# Fitting a minibinder to a GIY-YIG nuclease protein

A tryptophan sits on one helix of this target, with a phenylalanine about a turn before it and a tyrosine about a turn after. The target is a GIY-YIG nuclease domain-containing protein from unclassified Caudoviricetes, and the sequence here may be just one domain of it. All the structures and binding effects below were computed, and none is an experimental finding.

Target sequence: MKRFVYVIADHRRKYVYVGLTVSPERRLRKHRSDSKHLVAIFGEDLPMTLLTDKITEREAAFLEGWYVDYYLSAGYKILNRNKTGSLGAPKREKLTREHCERLARQFSSKIEFKKNCGSAYSKARESGWLDDICCHMTVLKLPVGFWTKDRCAIASAEYATRTAFQNGNRKAYTAAFRSGWLDEICAHMTFDQLPNGRWTDEAIVAEALKYTSRSEFMRNSSSAYSIASKRGILDVVCAHCPPNKTGRPRKN

Starting 93-residue minibinder: SISFSEAMFRFFRFMIGVSKLSKREIAKIFFKFFPDIEPITAEDIRNLIVEDFSFFRELRRSLPSDKEERKKKVAETFEKLAERWKAKKEKEQ

A model of the two together, with the target as the first chain:
Amino acid sequence: MKRFVYVIADHRRKYVYVGLTVSPERRLRKHRSDSKHLVAIFGEDLPMTLLTDKITEREAAFLEGWYVDYYLSAGYKILNRNKTGSLGAPKREKLTREHCERLARQFSSKIEFKKNCGSAYSKARESGWLDDICCHMTVLKLPVGFWTKDRCAIASAEYATRTAFQNGNRKAYTAAFRSGWLDEICAHMTFDQLPNGRWTDEAIVAEALKYTSRSEFMRNSSSAYSIASKRGILDVVCAHCPPNKTGRPRKN
Amino acid sequence: SISFSEAMFRFFRFMIGVSKLSKREIAKIFFKFFPDIEPITAEDIRNLIVEDFSFFRELRRSLPSDKEERKKKVAETFEKLAERWKAKKEKEQ
Repeated sequence: MKRFVYVIADHRRKYVYVGLTVSPERRLRKHRSDSKHLVAIFGEDLPMTLLTDKITEREAAFLEGWYVDYYLSAGYKILNRNKTGSLGAPKREKLTREHCERLARQFSSKIEFKKNCGSAYSKARESGWLDDICCHMTVLKLPVGFWTKDRCAIASAEYATRTAFQNGNRKAYTAAFRSGWLDEICAHMTFDQLPNGRWTDEAIVAEALKYTSRSEFMRNSSSAYSIASKRGILDVVCAHCPPNKTGRPRKN
Repeated sequence: SISFSEAMFRFFRFMIGVSKLSKREIAKIFFKFFPDIEPITAEDIRNLIVEDFSFFRELRRSLPSDKEERKKKVAETFEKLAERWKAKKEKEQ
């Protein structure tokens, strides 16, 4: 269940409590009734500040620890009773139209919204709000015929191989394939005509940072992945990804 | 684009992966050079990795066995990044 990361802080005296909650209003009320040590320090108007939007449990737990370390480094006294932050009461937050809309504004597509906020997406769909709260998600569904031969040719110029083109711009590739243009617009894709210099190491890591796993990186940006592997930098450009789950040995 | 929280998560996983330091050790060094919680964007976080990638590549390739050496190298990099970020921010005024 998705959560907010919050603080209750006094920046003058450098006291802080870092917490997680699915419902800030309910959590604040619970703190007032049950957290006598916080009330003694901050008063009953506990100055709660939300540090994040509603995020995944995994992200929230990571950022909770990060903020605790941040405040410790800045000389704050951490008022949490446990070394590891406890999960707050994991209850479904009331999903009003306004709340669903605020969540939806964090995403550029319905797919991302659904993937990250499944409960809010489902509530908005069931309630008939979905189109209204996603109106900023202008899915530029390209008009029929948008991918002309010239546009496909311009798009293909960014790639050294047909496979890289297909993975890097599937819509342009598919349009060119269906129209019979591939051989002509990919003629520049001889190995001698487009050296690998287009993919700097910096460009490769920037591309890899779009993904959460090596498999996702390989599937969606196979050219960058292959060049990273060939240069022996795959481990470093994928350092933000979890280790391989399959146990398959990597080739050096 | 990705959210700020996802950008921070990926940044810290990246730093753990290249330096073999703990999240806590990296956070302590990071906050020394980025002490104020100024509005750092998701793009700024991503650019911390990209702008000095050659250093992280070399650090990972030739990773010192001594943890204090690794901390020192990370601190030198974060100091440079903080100076660049401050200069970029002043230029945007």

That tryptophan is W66, flanked by F62 and Y70. In the starting model, binder helices 1 and 2 lay against this aromatic strip. Helix 1 also reached the target loop around H240, while helix 3 covered a second patch including target V205, L209 and V236.

Each variant was built on the baseline, the best design up to that point. Substitutions always refer to the binder.

## F9L/F30R/F53Y

On this prediction, F9L/F30R/F53Y would make binding much weaker. The variant had no reliable pose. Binder F9 had rested on target F62, F30 had grazed W66, and F53 had sat against D201, V205, V236 and V237. Losing rings or bringing a hydroxyl near those valines could each be costly, but the effects could not be separated.

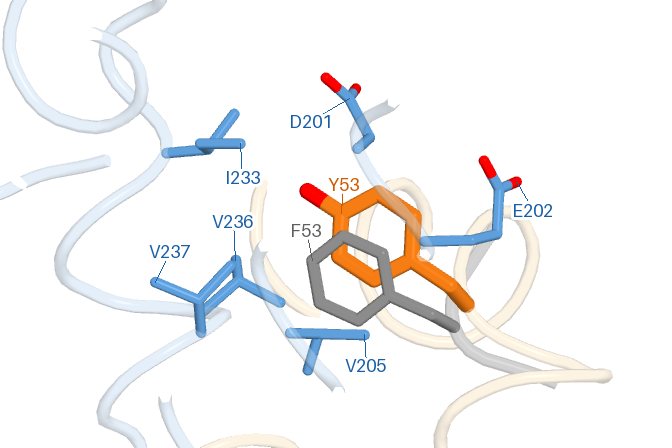
F53Y beside target D201, V205, V236 and V237, with the old side chain in gray, the new one in orange and target residues in blue. Throughout, dashed lines are the polar contacts of just the one model drawn; the discussion ignores those that don't recur across predictions.

## F31H/R60Y

Predicted affinity improved with F31H/R60Y, which became the baseline. Binder F31 had lain on target W66 and Y70, whereas H31 met Y70, S73 and A74. Y60 kept the arginine's contact with target V236 and added D235. Both new side chains combine a ring with polar atoms, which may suit these partly polar edges. Binder F9 also picked up target E59 and L63, and R13 reached F62.

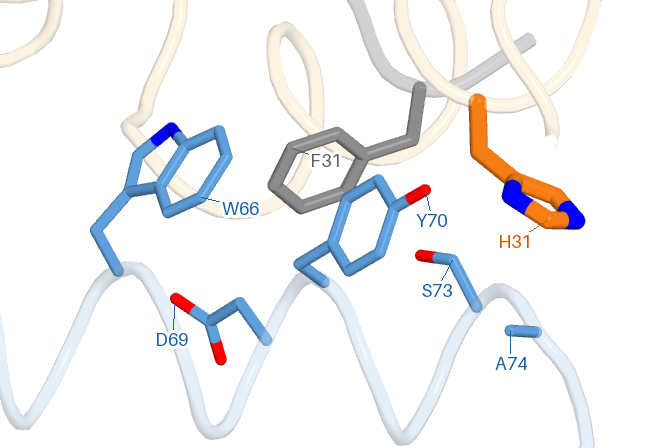
F31H with target W66, Y70, S73 and A74.

## F9Y/F14N/V18I

With F9Y/F14N/V18I in place, modelled binding fell sharply, and no convincing complex formed. In the baseline, binder F9 lay against target E59, F62 and L63, F14 covered A239 and H240, and V18 brushed V236 and A239. Trading a ring for a small amide was the most drastic change chemically, though this variant alone could not assign blame.

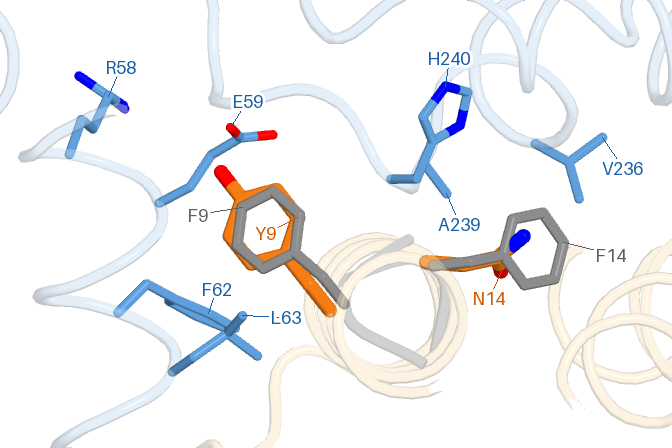
F9Y and F14N with target E59, F62, L63, A239 and H240.

## F53L

F53L alone was predicted to weaken binding greatly. The model could no longer place the binder with confidence. Leucine is also hydrophobic, so the patch formed by target D201, V205, V236 and V237 probably needs the reach and flat face of phenylalanine.

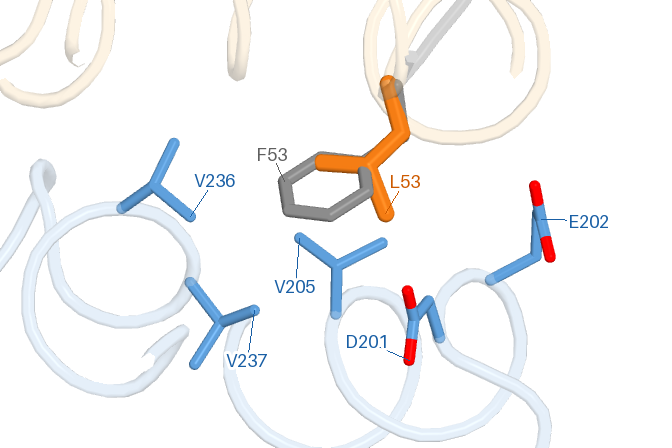
F53L with target D201, V205, V236 and V237.

## S5M/R10L

Computed affinity was about the same for S5M/R10L, and the baseline stood. Binder M5 gave up serine's hydrogen bond to the backbone of target L51, kept T52 and reached L63. L10 still leaned on target H240 but lacked arginine's hydrogen bonds to the L209 and K210 backbone. Binder F9 lost target L63, and I16 lost F62. Either the hydrogen bonds were worth little or new packing offset them.

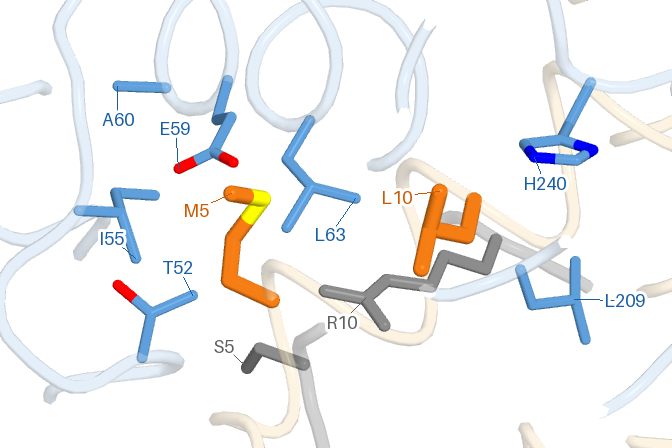
S5M and R10L with target T52, L63, L209 and H240.

## V50I/F56Y/Y60K

Predicted binding dropped steeply with V50I/F56Y/Y60K. Binder V50 had touched target E202 and A206, F56 had skimmed V236, and Y60 had covered D235 and V236. None of the replacements held a stable contact, suggesting that this face of helix 3 had left its patch. A new hydrogen bond from binder S3 to target D53 and a salt bridge from R24 to target D69 did not compensate.

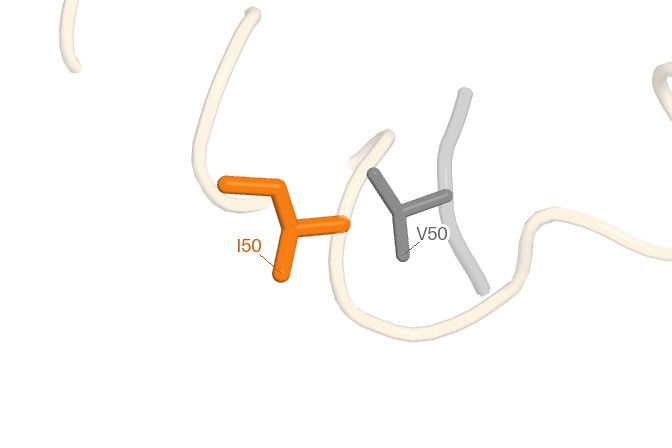
V50I, with the old binder laid onto the new pose and no target residues drawn.

## R10S/F14K/K23P

The model expected far weaker binding from R10S/F14K/K23P and found no dependable pose. Binder R10 had bonded to the backbone of target L209 and K210, F14 had covered A239 and H240, and K23 had rested on F62. Serine is short, lysine puts a charge where a ring was, and proline can disrupt a helix. Any of these could have contributed.

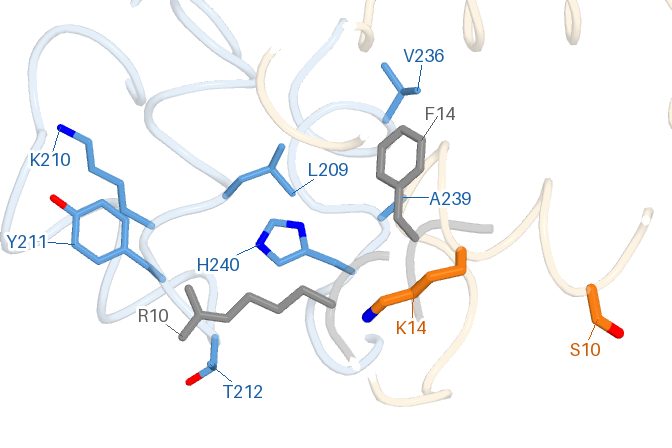
R10S and F14K, with the variant laid onto the earlier design's pose beside target L209, K210, A239 and H240.

## R24K

R24K essentially retained the predicted affinity and was not carried forward. Lysine lay against target D69 just as arginine had. Either long, positive side chain seemed acceptable beside this acidic residue.

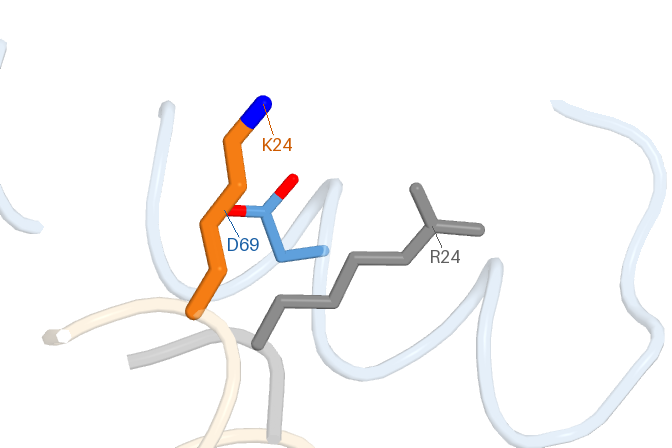
R24K with target D69.

## F14G/F53L/S54D

With F14G/F53L/S54D, computed binding fell a long way, leaving no trustworthy pose. F53L had already done that by itself. The variant therefore said little about removing the F14 ring from target A239 and H240, or about placing an acid where binder S54 had grazed target E202.

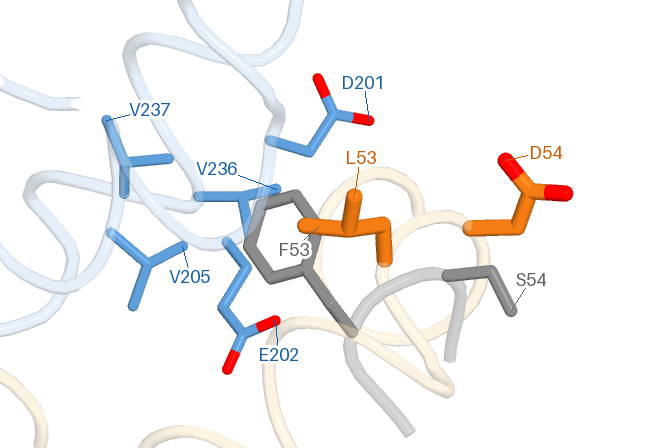
F53L and S54D with target D201, E202, V205, V236 and V237.

## F14N

On this prediction, F14N alone would make binding much weaker. Again the binder had no well-defined placement. A small polar amide is presumably a poor substitute for a ring lying across target A239 and H240. This substitution was enough to account for the earlier F9Y/F14N/V18I result.

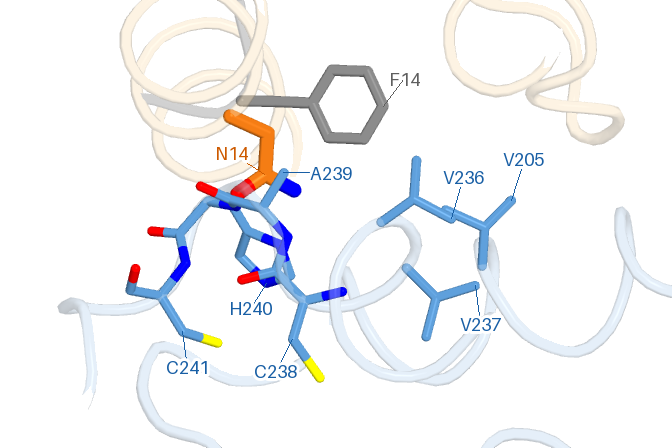
F14N, with the variant laid onto the earlier design's pose beside target V236, A239 and H240.

## R24Y/K28Q/R57N

Predicted affinity diminished with R24Y/K28Q/R57N. Binder position 24 moved from target D69 to S73, which Q28 touched as K28 had. N57 lost arginine's salt bridge to target D201 and only grazed I233 and V236. The backbone hydrogen bond from binder P35 to target Y70 also disappeared. Removing positive charges near acidic residues may have hurt, although no single loss was isolated.

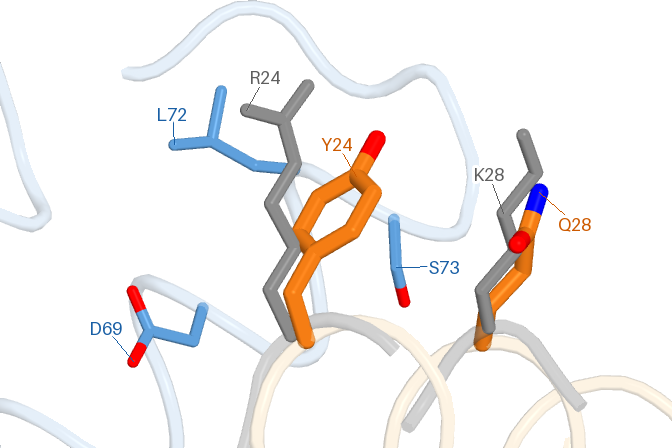
R24Y and K28Q with target D69, L72 and S73.

## F9Y/V18I/R57L

Modelled binding stayed about level with F9Y/V18I/R57L, so the baseline was kept. Binder Y9 retained target E59, F62 and L63, and I18 settled more fully onto V236 and A239. L57 exchanged the salt bridge with target D201 for packing on I233 and V236, suggesting that hydrophobic contact can stand in for that charge pair. Elsewhere, binder S5 gained target Y67, R24 and A27 lost D69, and R13 lost its hydrogen bond to the H240 backbone.

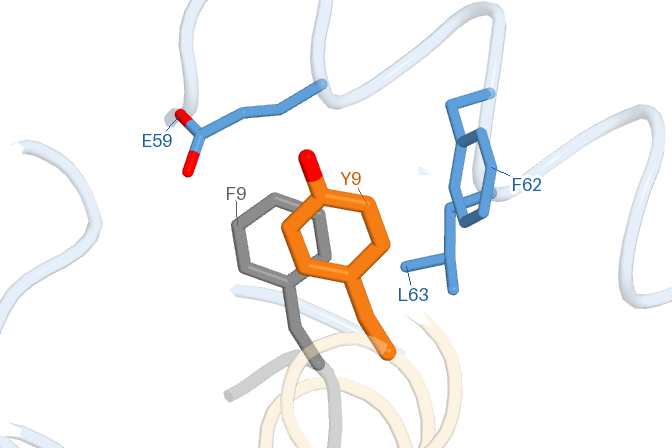
F9Y with target E59, F62 and L63.

## F12G/A27V/R46V

F12G/A27V/R46V was predicted to strengthen binding and became the baseline. Binder F12 had pressed on target F62 and W66, which glycine hardly reached. V27 brought more bulk to alanine's contacts with target W66, D69 and Y70. Position 46 stayed peripheral, brushing target L209 but no longer A206.

Binder F11 and I26 now met target W66, and R24 formed a salt bridge with D69, although R13 lost its bond to the H240 backbone. Removing one ring may have let its neighbours close around the tryptophan, but the credit belongs to the trio.

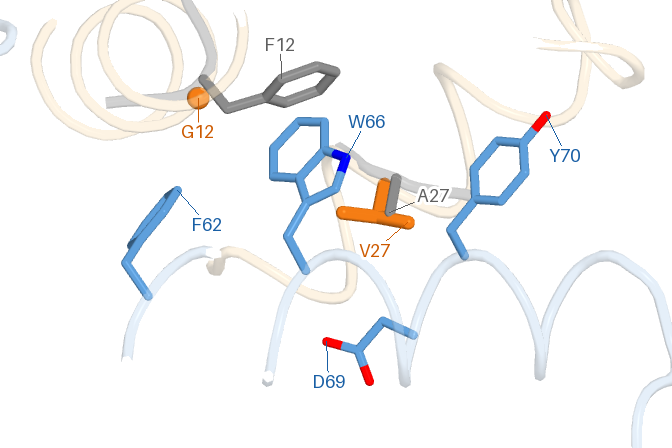
A27V and F12G with target F62, W66, D69 and Y70.

## K23R

Computed affinity improved again with K23R, and it was carried forward. Both side chains lay along target F62, G65 and W66. Arginine moved the backbone hydrogen bond from F62 to G65 and added a salt bridge with target D69. Its longer reach and broad charged tip probably let it pack on the aromatic strip and pair with the acid at once.

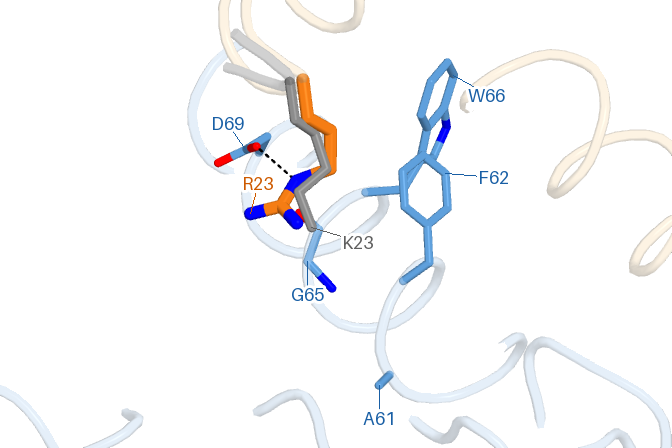
K23R with target F62, G65, W66 and D69.

## S5L

With S5L in place, predicted binding fell sharply. Binder S5 had touched target T52 and hydrogen-bonded to D53. Leucine kept T52, lost the bond and gained L63. Methionine had made the same contacts without an overall penalty, though alongside R10L and on an earlier baseline. Leucine's branched shape may fit less well, but the contacts did not explain so large a drop.

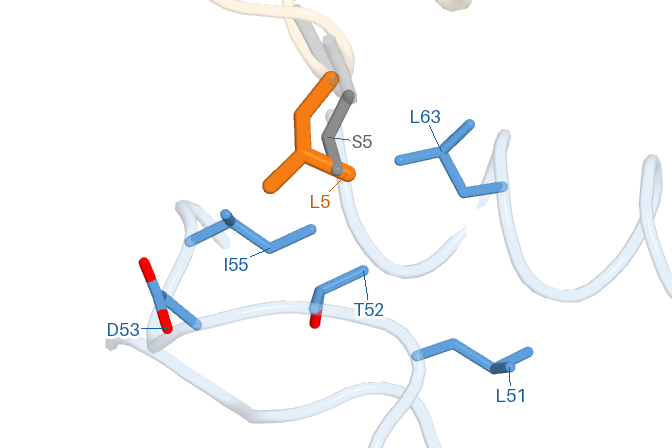
S5L with target T52, D53 and L63.

## F9Y/H31K/F56L

The model expected weaker binding from F9Y/H31K/F56L. Binder Y9 kept target R58, E59 and F62, and K31 kept Y70, S73 and A74. L56 lost the light touch that phenylalanine had on target V236. Binder R57 also slipped off target I233, while F14 gained V205. Since Y9 had been tolerated before, the rings lost at 31 and 56 were likelier causes.

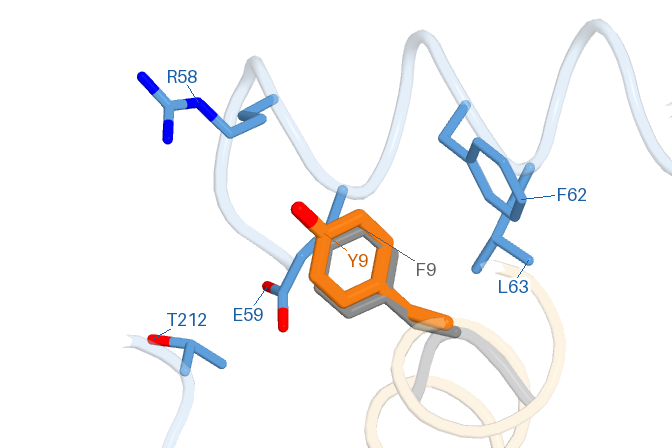
F9Y, with the old binder laid onto the new pose beside target R58, E59 and F62.

## F9Y/D36N/I37L

Predicted affinity improved with F9Y/D36N/I37L, making it the new baseline. Binder Y9 stayed on target E59 and F62 and traded R58 for L63. In the binder's loop, N36 still grazed target Y70 and L37 still rested against it. Removing a negative charge or reshaping the loop's packing may have helped, but these modest contact changes offered no clear explanation.

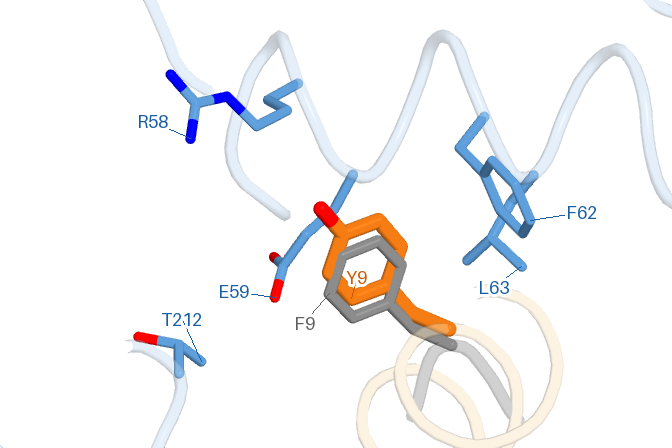
F9Y with target R58, E59, F62 and L63.

## The resulting design

The best design overall carried F9Y/F12G/K23R/A27V/F31H/D36N/I37L/R46V/R60Y. It had a confidently modelled interface and was predicted to bind far better than the starting minibinder.

Final sequence: SISFSEAMYRFGRFMIGVSKLSRREIVKIFHKFFPNLEPITAEDIVNLIVEDFSFFRELYRSLPSDKEERKKKVAETFEKLAERWKAKKEKEQ

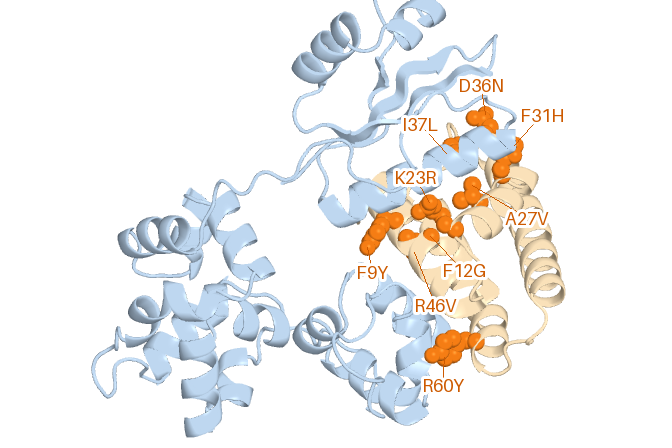
The final complex, with the target in pale blue, the binder in pale orange and side chains that differ from the start as orange spheres.

## What this target wants

The predictions favor phenylalanine at binder position 14, over target A239 and H240, and at 53, against V205, V236 and V237. F14N and F53L each undid the modelled complex unaided, so smaller replacements are best avoided.

Around target F62, W66 and Y70, they favor a close hydrophobic wrap: phenylalanine or tyrosine at binder position 9, backed by M8, F11, I26, V27, F30 and L37. Position 12 needed no ring, at least alongside V27 and V46.

Beside target D69, the models prefer arginine at binder position 23 and accept arginine or lysine at 24. Polar rings at 31 and 60 were favored as a pair at the edges. Binder R10 and R57 were replaceable by leucine in the combinations tried. The predictions argue for keeping serine over leucine at position 5, and against changing binder positions 50, 56 and 60 together in a way that loosens helix 3 from its patch.